Q: What surface of the target does the binder cover? The target is an SsgA family sporulation and cell division regulator from Streptacidiphilus neutrinimicus, and the binder is a nanobody.

Target: MVLEDRVTVTVHSETSGRFSLLCTLRYSPADPYAVQLLFPRLVAHTKPNAWSFSRELLTAGLEGPAGLGDVRVRPAADDQVAMTLYGKNGTATLTVNADRLRSFLLLTQGAVPPGTESRLIDWDLLSEQLSSHTS

Starting nanobody: QVQLQESGGGLVQAGGSLRLSCAASGSISKIYYMGWYRQAPGKQRELVAAIANTGLTAYANSVKGRFTISRDNAANTVYLQMNSLKPEDTAVYYCNVKTMGSNRGYGTYWGQGTQVTVSS

Predicted structure:
């Protein structure tokens, strides 16, 4: 069961200024801890960019500032949620409607309750991957 | 304070249909989520179907194509149309509603449950 919702995302770029894009929120039980934000293609025949966020981080960020590393999420003015990514070449901040994100997250939590995500992980595949790093 | 009134359960023969309703009333500012869960004896409660205030829906794999969730926003009511019912659908069905809470989070409310029994 894959969930998707179209959302308007406003990008706050140091170099490109402020602009809005129609993006897709995506949740899949195959990656049950994460929510993806899919950006539209800028060039035909290229893969769209996707940003991946912890479901727990997004949920916490709806209620107050959350995250301490390269990704931070917080409530913002005008019923928005801000997501800031810190990279080596600067920062980027995205805003999205808080109610729309909240409703999407609640549907994902109904489908895959928090605390049950591990039941969907392929532990045999993960064990193989960890073993290959030691050899 | 939010009160939930469930209706529409009962006994039906396999292949039959039922429609569940859950009306939310009281001090309601915004309902983000309305859903139906079910619990059979000796089993854990499971999601059946849910609908967000945006219209986005989710269904358990076992009910896709047979059950349809919908909502009437003016009446704060969610419906579950259950077609092609099977004995395996026998359970207590619970309405779940999540609203704007007073503590900056969600208010979560559960119905008392309504029995659905599907005979072979």
């Amino acid at each position: 069961m894959v969930l998707e919702d179209r959302v308007t995302v406003t990008v706050h770029s140091e170099t490109s200024g402020r602009f809005s894009l129609l993006c897709t929120l995506r949740y899949s039980p195959a990656d049950p801890y994460a929510v993806q934000l899919l950006f539209p293609r800028l060039v035909a025949h290229t893969k769209p960019n996707a940003w991946s966020f912890s479901r727990e981080l997004l949920t916490a960020g709806l209620e107050g500032p959350a995250g301490l590393g390269d990704v931070r999420v917080r409530p913002a003015a005008d019923d928005q949620v801000a997501m800031t990514l810190y990279g080596k070449n600067g920062t980027a901040t995205l805003t999205v409607n808080a109610d729309r994100l909240r409703s999407f997250l609640l549907l994902t939590q109904g489908a895959v309750p928090p605390g049950t995500e591990s039941r969907l992980i392929d532990w045999d595949l993960l064990s193989e991957q960890l073993s290959s790093h030691t050899s | 304070q939010v009160q939930l009134q469930e209706s529409g359960g009962g006994l039906v023969q396999a292949g039959g249909s039922l429609r569940l309703s859950c009306a939310a009333s009281g001090s309601i500012s915004k309902i983000y989520y309305m859903g139906w869960y079910r619990q059979a004896p000796g089993k854990q409660r499971e999601l059946v179907a849910a609908i967000a205030n945006t219209g986005l829906t989710a269904y358990a794999n076992s009910v896709k194509g047979r059950f349809t969730i919908s909502r009437d926003n003016a009446a704060n009511t969610v419906y579950l149309q259950m077609n092609s019912l099977k004995p395996e659908d026998t359970a207590v069905y619970y309405c779940n509603v999540k609203t704007m809470g007073s503590n900056r989070g969600y208010g979560t409310y559960w119905g008392q449950g309504t029995q659905v029994t599907v005979s072979s």

A: It covers a helical stretch from Asp99 to Ala111, charged at one end and largely nonpolar around Phe104, Leu106 and Leu107, plus a neighbouring strand near the N-terminus. Nanobody residues are numbered sequentially, without an antibody scheme. All structures and binding effects here are computed, not measured.

Q: Is the nanobody predicted to bind better with alanine 58 to arginine and threonine 99 to alanine?

A: No, far worse. Ala58, in CDR2, only grazes the target's Met1, Leu3 and Leu107, and the binder's Thr99, in CDR3, makes no lasting contact. The mutant has no reliable pose. A long, charged arginine may suit those nonpolar neighbours poorly, but either replacement could be responsible.

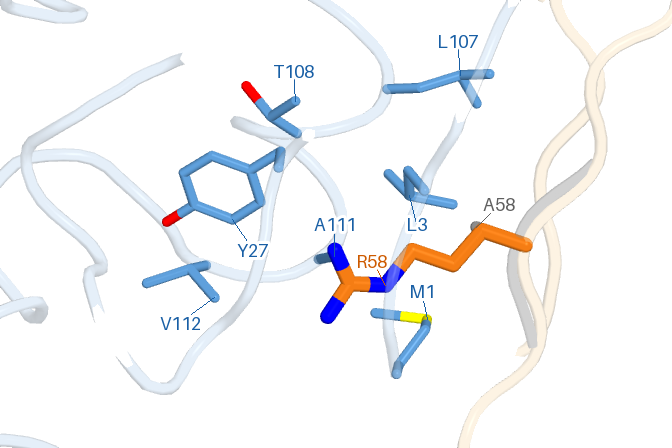
Alanine 58 to arginine on the earlier pose, near target Met1, Leu3 and Leu107, with the old side chain gray, the new one orange and target residues blue. Here and below, any dashes link polar atoms that lie close in one sampled model; some don't hold up in repeat predictions, and the text doesn't count them.

Q: Are leucine 56 to phenylalanine, glycine 105 to asparagine and tyrosine 106 to phenylalanine likely to hurt the interaction?

A: Yes, they likely hurt it badly. Leu56, in CDR2, rests against the target's Asp5, Phe104 and Leu107. In CDR3, Tyr106 lies on the target's Arg102 and Leu106, while Gly105 has no regular partner. No dependable complex emerges. Both phenylalanines preserve hydrophobic character, but that does not guarantee the same fit.

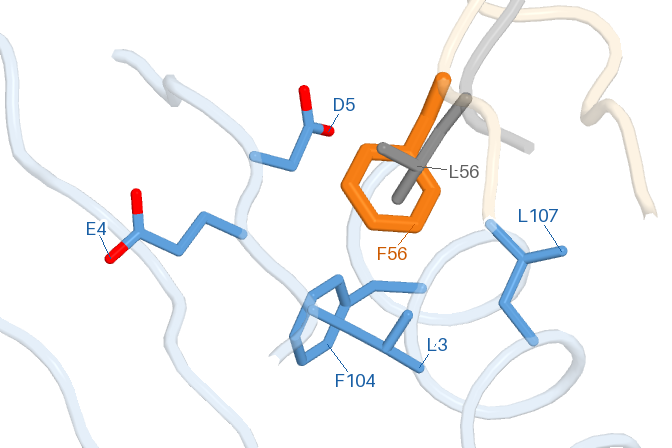
Leucine 56 to phenylalanine, with target Asp5, Phe104 and Leu107.

Q: Is binding impaired by leucine 56 to valine and alanine 58 to aspartate?

A: Yes, severely in the prediction, which leaves the nanobody's placement uncertain. Valine may fall short of the target's Phe104 and Leu107, which leucine reaches, and aspartate would bring a charge beside Met1 and Leu3. The two effects cannot be separated.

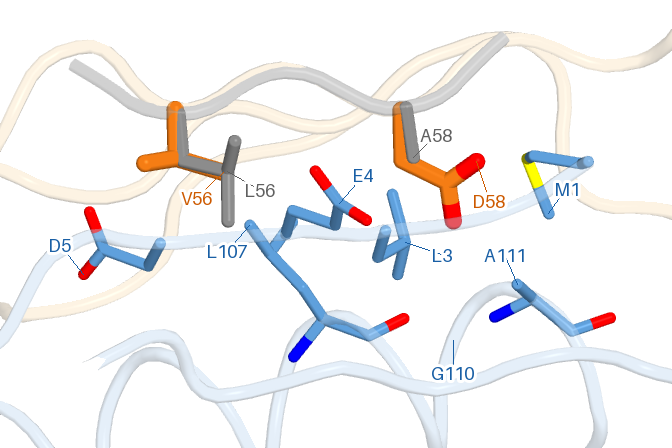
Leucine 56 to valine and alanine 58 to aspartate on the earlier pose, near target Leu3, Asp5 and Leu107.

Q: Is predicted binding worse or better with alanine 58 to proline?

A: Much worse. Alanine's light touch on the target's Met1, Leu3 and Leu107 gives way to a complex that cannot be modelled with confidence. Proline restricts the backbone and lacks an amide hydrogen, so it may distort the strand leading out of the CDR2 loop.

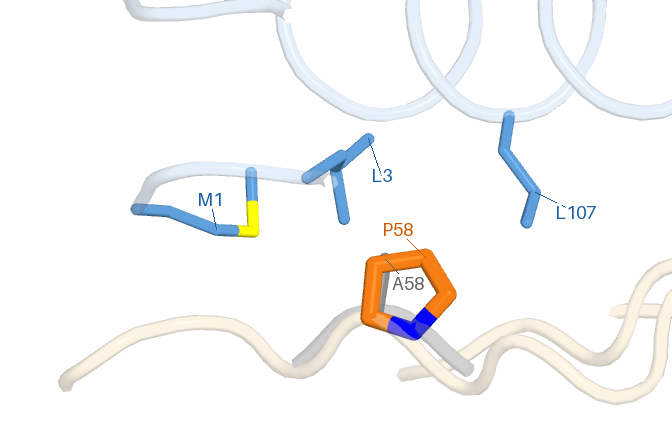
Alanine 58 to proline on the earlier pose, beside target Met1, Leu3 and Leu107.

Q: Do tyrosine 33 to isoleucine and leucine 56 to threonine favour or disfavour binding?

A: They are predicted to disfavour it. Tyr33, in CDR1, covers the target's Leu106 and Leu107, and Leu56 meets Leu107 too. The mutant has no convincing pose. Both new side chains are smaller and branch close to the backbone, so they may cover this hydrophobic patch less well.

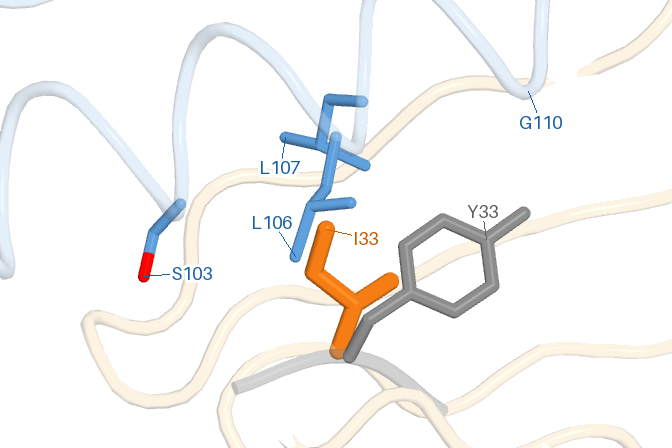
Tyrosine 33 to isoleucine on the earlier pose, near target Leu106 and Leu107.

Q: Do methionine 100 to leucine and glycine 101 to threonine compromise binding relative to the best design so far?

A: No, they are a predicted improvement, and both are kept. Neither CDR3 position touches the target consistently, before or after, so contacts do not explain the gain. Threonine allows fewer backbone shapes than glycine and might steady the loop, but the credit belongs to the pair.

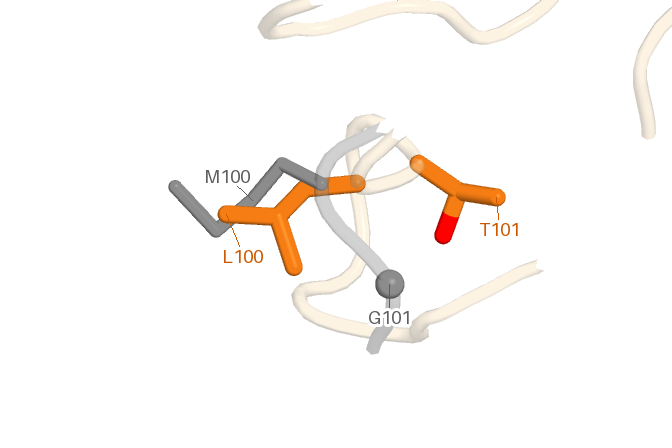
Methionine 100 to leucine and glycine 101 to threonine, with no target residue close enough to draw.

Q: Does the nanobody bind better with lysine 30 to histidine, asparagine 53 to serine and leucine 56 to glutamine?

A: No, it is expected to bind far worse. Lys30, in CDR1, forms a salt bridge with the target's Asp99, and Asn53, in CDR2, hydrogen bonds to Ser103. Leu56 by now touches Glu4 as well as Asp5, Phe104 and Leu107. No trustworthy pose remains. Histidine is mostly uncharged, serine has less reach and glutamine is polar, so any of them could weaken a contact.

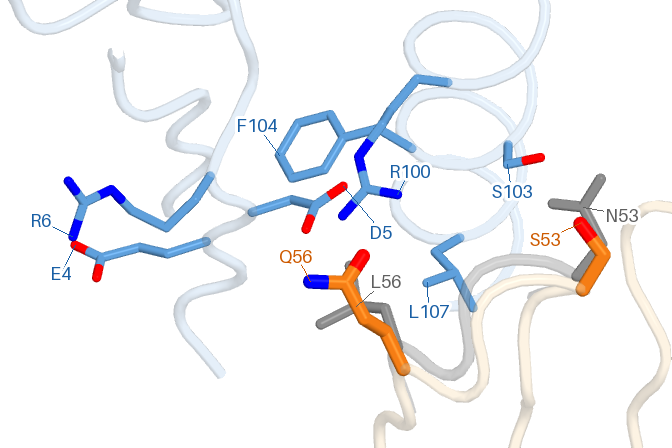
Leucine 56 to glutamine and asparagine 53 to serine on the earlier pose, near target Ser103, Phe104 and Leu107.

Q: Is alanine 52 to isoleucine likely to hurt the interaction?

A: No, it should help, according to the prediction. Ala52, in CDR2, touches only the target's Leu107, whereas isoleucine reaches Ser103 too. Elsewhere, the binder's Thr54 gains a hydrogen bond to Asp5, and Lys30 adds packing against Asp99. The larger nonpolar side chain probably fills spare room against the helix. Ile52 joins the best design so far.

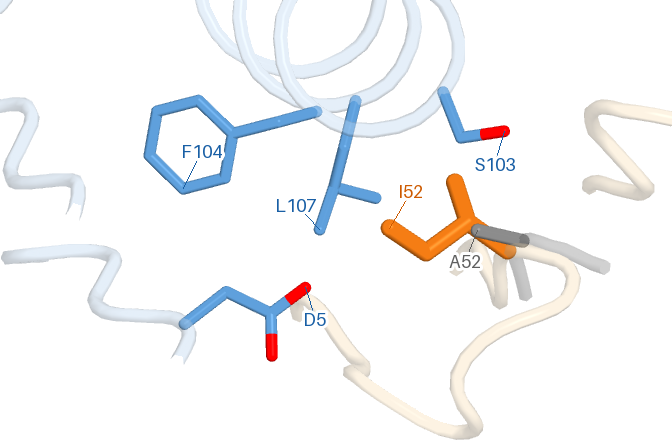
Alanine 52 to isoleucine, with target Asp5, Ser103, Phe104 and Leu107.

Q: Is binding impaired by threonine 99 to glycine?

A: Not at all; modelled binding is enhanced, and Gly99 is carried forward. Neither residue keeps a contact with the target, so the reason is unclear. Glycine may let CDR3 adopt a more suitable backbone shape.

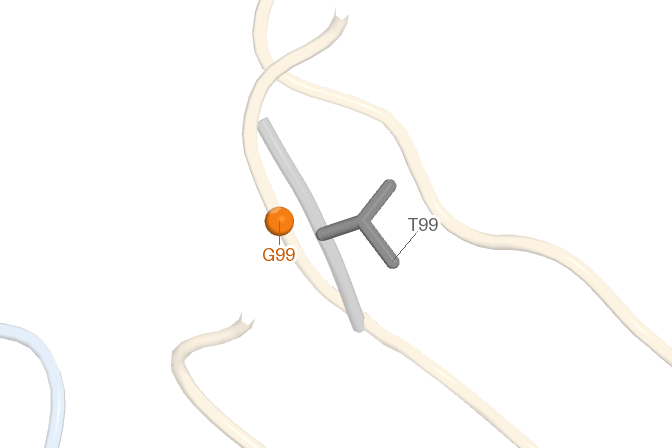
Threonine 99 to glycine, with no target residue near enough to show.

Q: Is binding worse or better with alanine 58 to asparagine?

A: Far worse, as computed. Ala58 now rests on the target's Met1 and Leu107, while asparagine touches Leu3 and Leu107. The binder's framework residue Leu47 loses contact with Gly110, and Thr54 loses its hydrogen bond to Asp5. Those losses suggest that the nanobody shifts in this mutant.

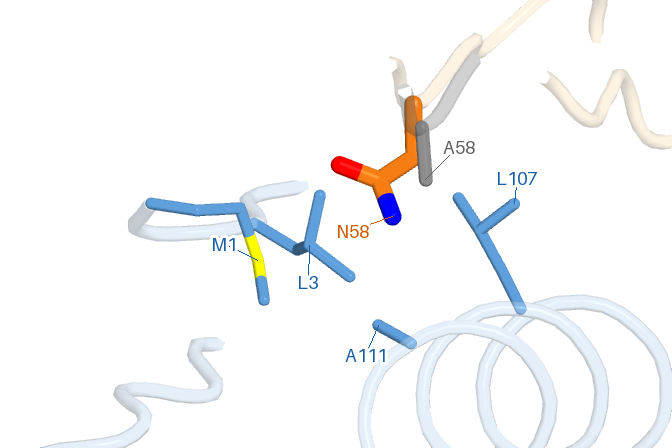
Alanine 58 to asparagine, with target Met1, Leu3, Leu107 and Ala111.

Q: Does alanine 58 to tyrosine favour or disfavour binding?

A: The prediction strongly disfavours it and yields no settled pose. Where alanine fits against the target's Met1 and Leu107, an aromatic ring may simply be too bulky.

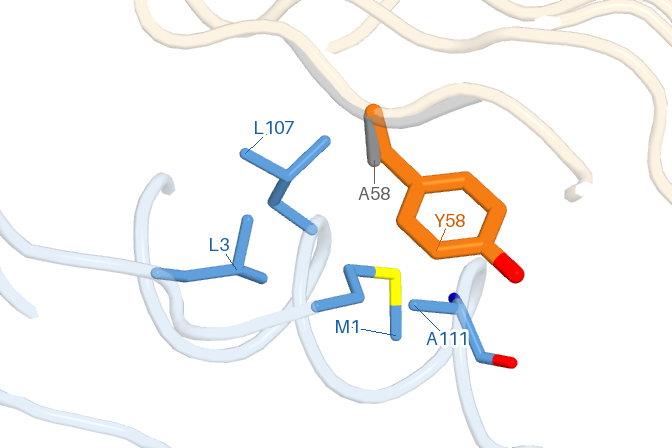
Alanine 58 to tyrosine on the earlier pose, beside target Met1, Leu3 and Leu107.

Q: Does tyrosine 33 to tryptophan compromise binding relative to the best design so far?

A: Yes, predicted binding suffers greatly. Tyr33 at this stage lies across the target's Leu106, Leu107 and Gly110, and with tryptophan the docking becomes unreliable. Being aromatic is apparently not enough, since the wider double ring may not fit against the helix.

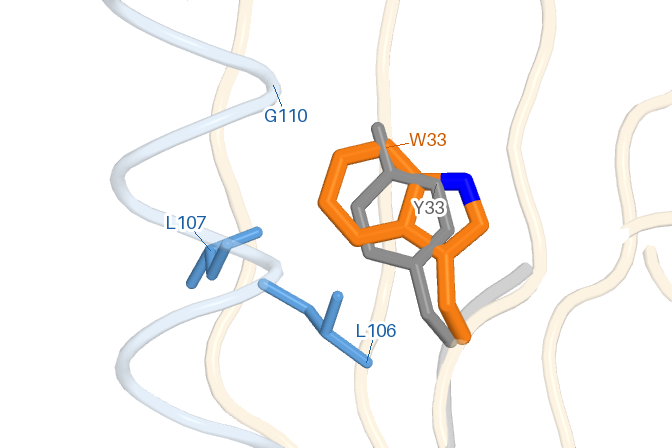
Tyrosine 33 to tryptophan on the earlier pose, against target Leu106, Leu107 and Gly110.

Q: Does the nanobody bind better with tyrosine 33 to asparagine?

A: No, much worse in the model, again without a credible pose. A short polar amide offers little surface to the target's Leu106, Leu107 and Gly110. With larger and smaller side chains both faring poorly, the position seems to need tyrosine's particular shape.

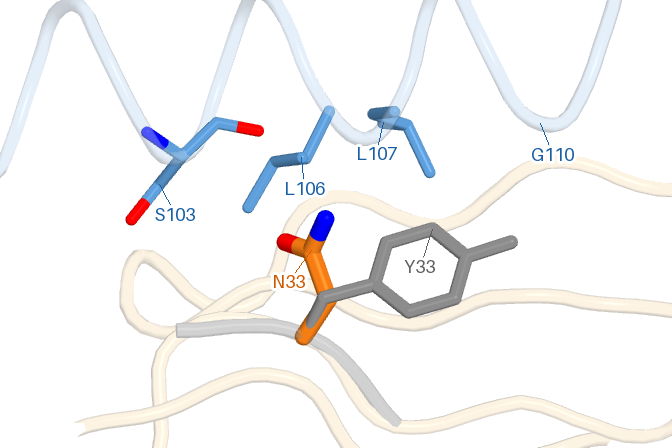
Tyrosine 33 to asparagine on the earlier pose, near target Leu106, Leu107 and Gly110.

Q: Are asparagine 53 to aspartate and alanine 58 to asparagine likely to hurt the interaction?

A: Yes, they are predicted to hurt it greatly. Asn53 hydrogen bonds to the target's Ser103 and Ala58 touches Met1 and Leu107, but the mutant cannot be placed with confidence. Aspartate adds a charge and lacks asparagine's donor group. However, Asn58 alone already causes a large drop, so aspartate's share is unknown.

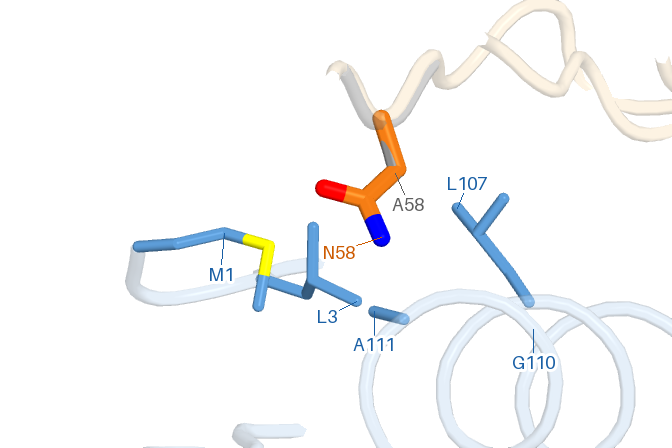
Alanine 58 to asparagine on the earlier pose, near target Met1, Leu3 and Leu107.

Q: Is binding impaired by tyrosine 32 to serine?

A: Yes, heavily, by the prediction. Tyr32, in CDR1, hydrogen bonds to the target's Asp99 and lies against Asp99, Arg102 and Leu106. With serine, no clear binding arrangement appears. It keeps a hydroxyl but loses the ring, which probably supplies both the reach and the packing surface.

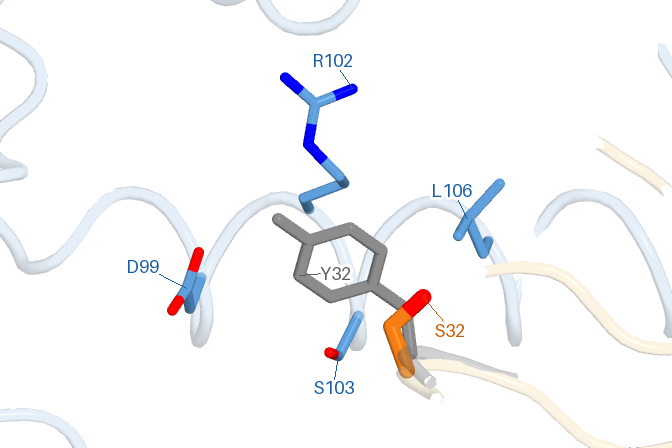
Tyrosine 32 to serine on the earlier pose, near target Asp99, Arg102 and Leu106.

Q: Is binding worse or better with alanine 58 to asparagine, glycine 105 to lysine and threonine 108 to aspartate?

A: Better, in the prediction, and all three are kept. Asn58 again trades the target's Met1 for Leu3 while still touching Leu107. Tyr33 loses Gly110, but Thr54 retains its hydrogen bond to Asp5 this time. The binder's positions 105 and 108, in CDR3, make no sustained contact before or after. Since Asn58 alone is far worse on the same background, one or both CDR3 replacements appear to reverse the outcome, though the contacts do not show how.

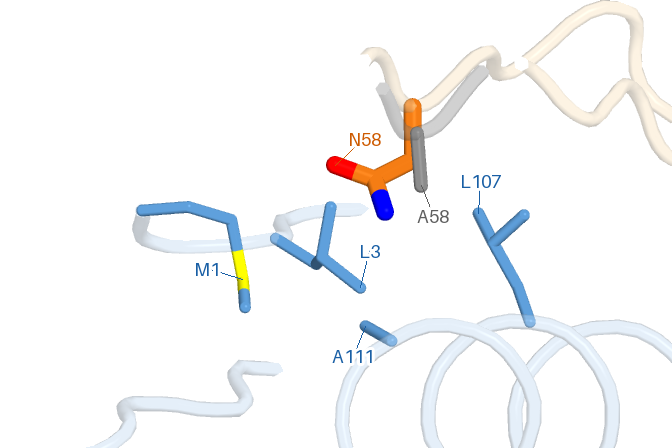
Alanine 58 to asparagine, with target Met1, Leu3, Leu107 and Ala111.

Q: Which design is best overall?

A: This last mutant, which has a confidently modelled interface and is predicted to bind far better than the start. It carries Ile52, Asn58, Gly99, Leu100, Thr101, Lys105 and Asp108.

Final nanobody: QVQLQESGGGLVQAGGSLRLSCAASGSISKIYYMGWYRQAPGKQRELVAAIINTGLTNYANSVKGRFTISRDNAANTVYLQMNSLKPEDTAVYYCNVKGLTSNRKYGDYWGQGTQVTVSS

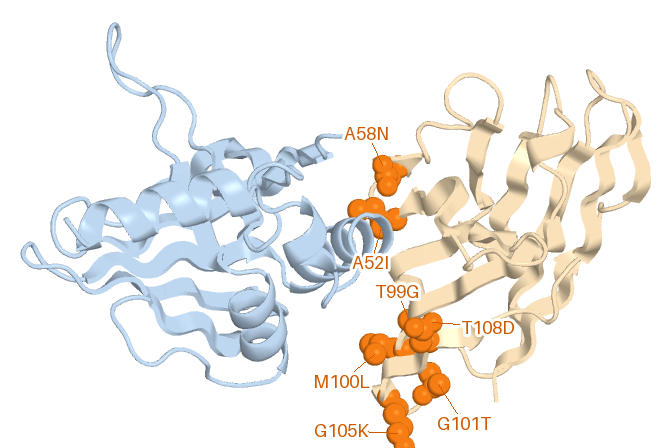
The whole final complex, with the target pale blue, the binder pale orange and side chains that differ from the start as orange spheres.

Q: What does this target want from a binder?

A: The predictions favour nonpolar cover for its Phe104, Leu106 and Leu107, supplied by the binder's Tyr33, Ile52 and Leu56, with Lys98 also lying against Leu106. They favour polar partners around that patch: a positive charge at 30 and a tyrosine at 32 for the target's Asp99, Asn53 for Ser103, and Thr54 for Asp5. The evidence for tyrosine at 32 and 33 and isoleucine at 52 comes from single replacements, while Lys30, Asn53 and Leu56 change only alongside other residues, and Thr54 never changes.

They disfavour shrinking either CDR1 tyrosine, enlarging Tyr33, and putting proline or tyrosine at 58. Mutants with a charge at 58 or without Leu56 also fare poorly. Position 58 suits alanine, or asparagine when Lys105 and Asp108 accompany it. Finally, the predictions reward several CDR3 replacements that make no steady contact, so that loop deserves attention even where it does not touch the target.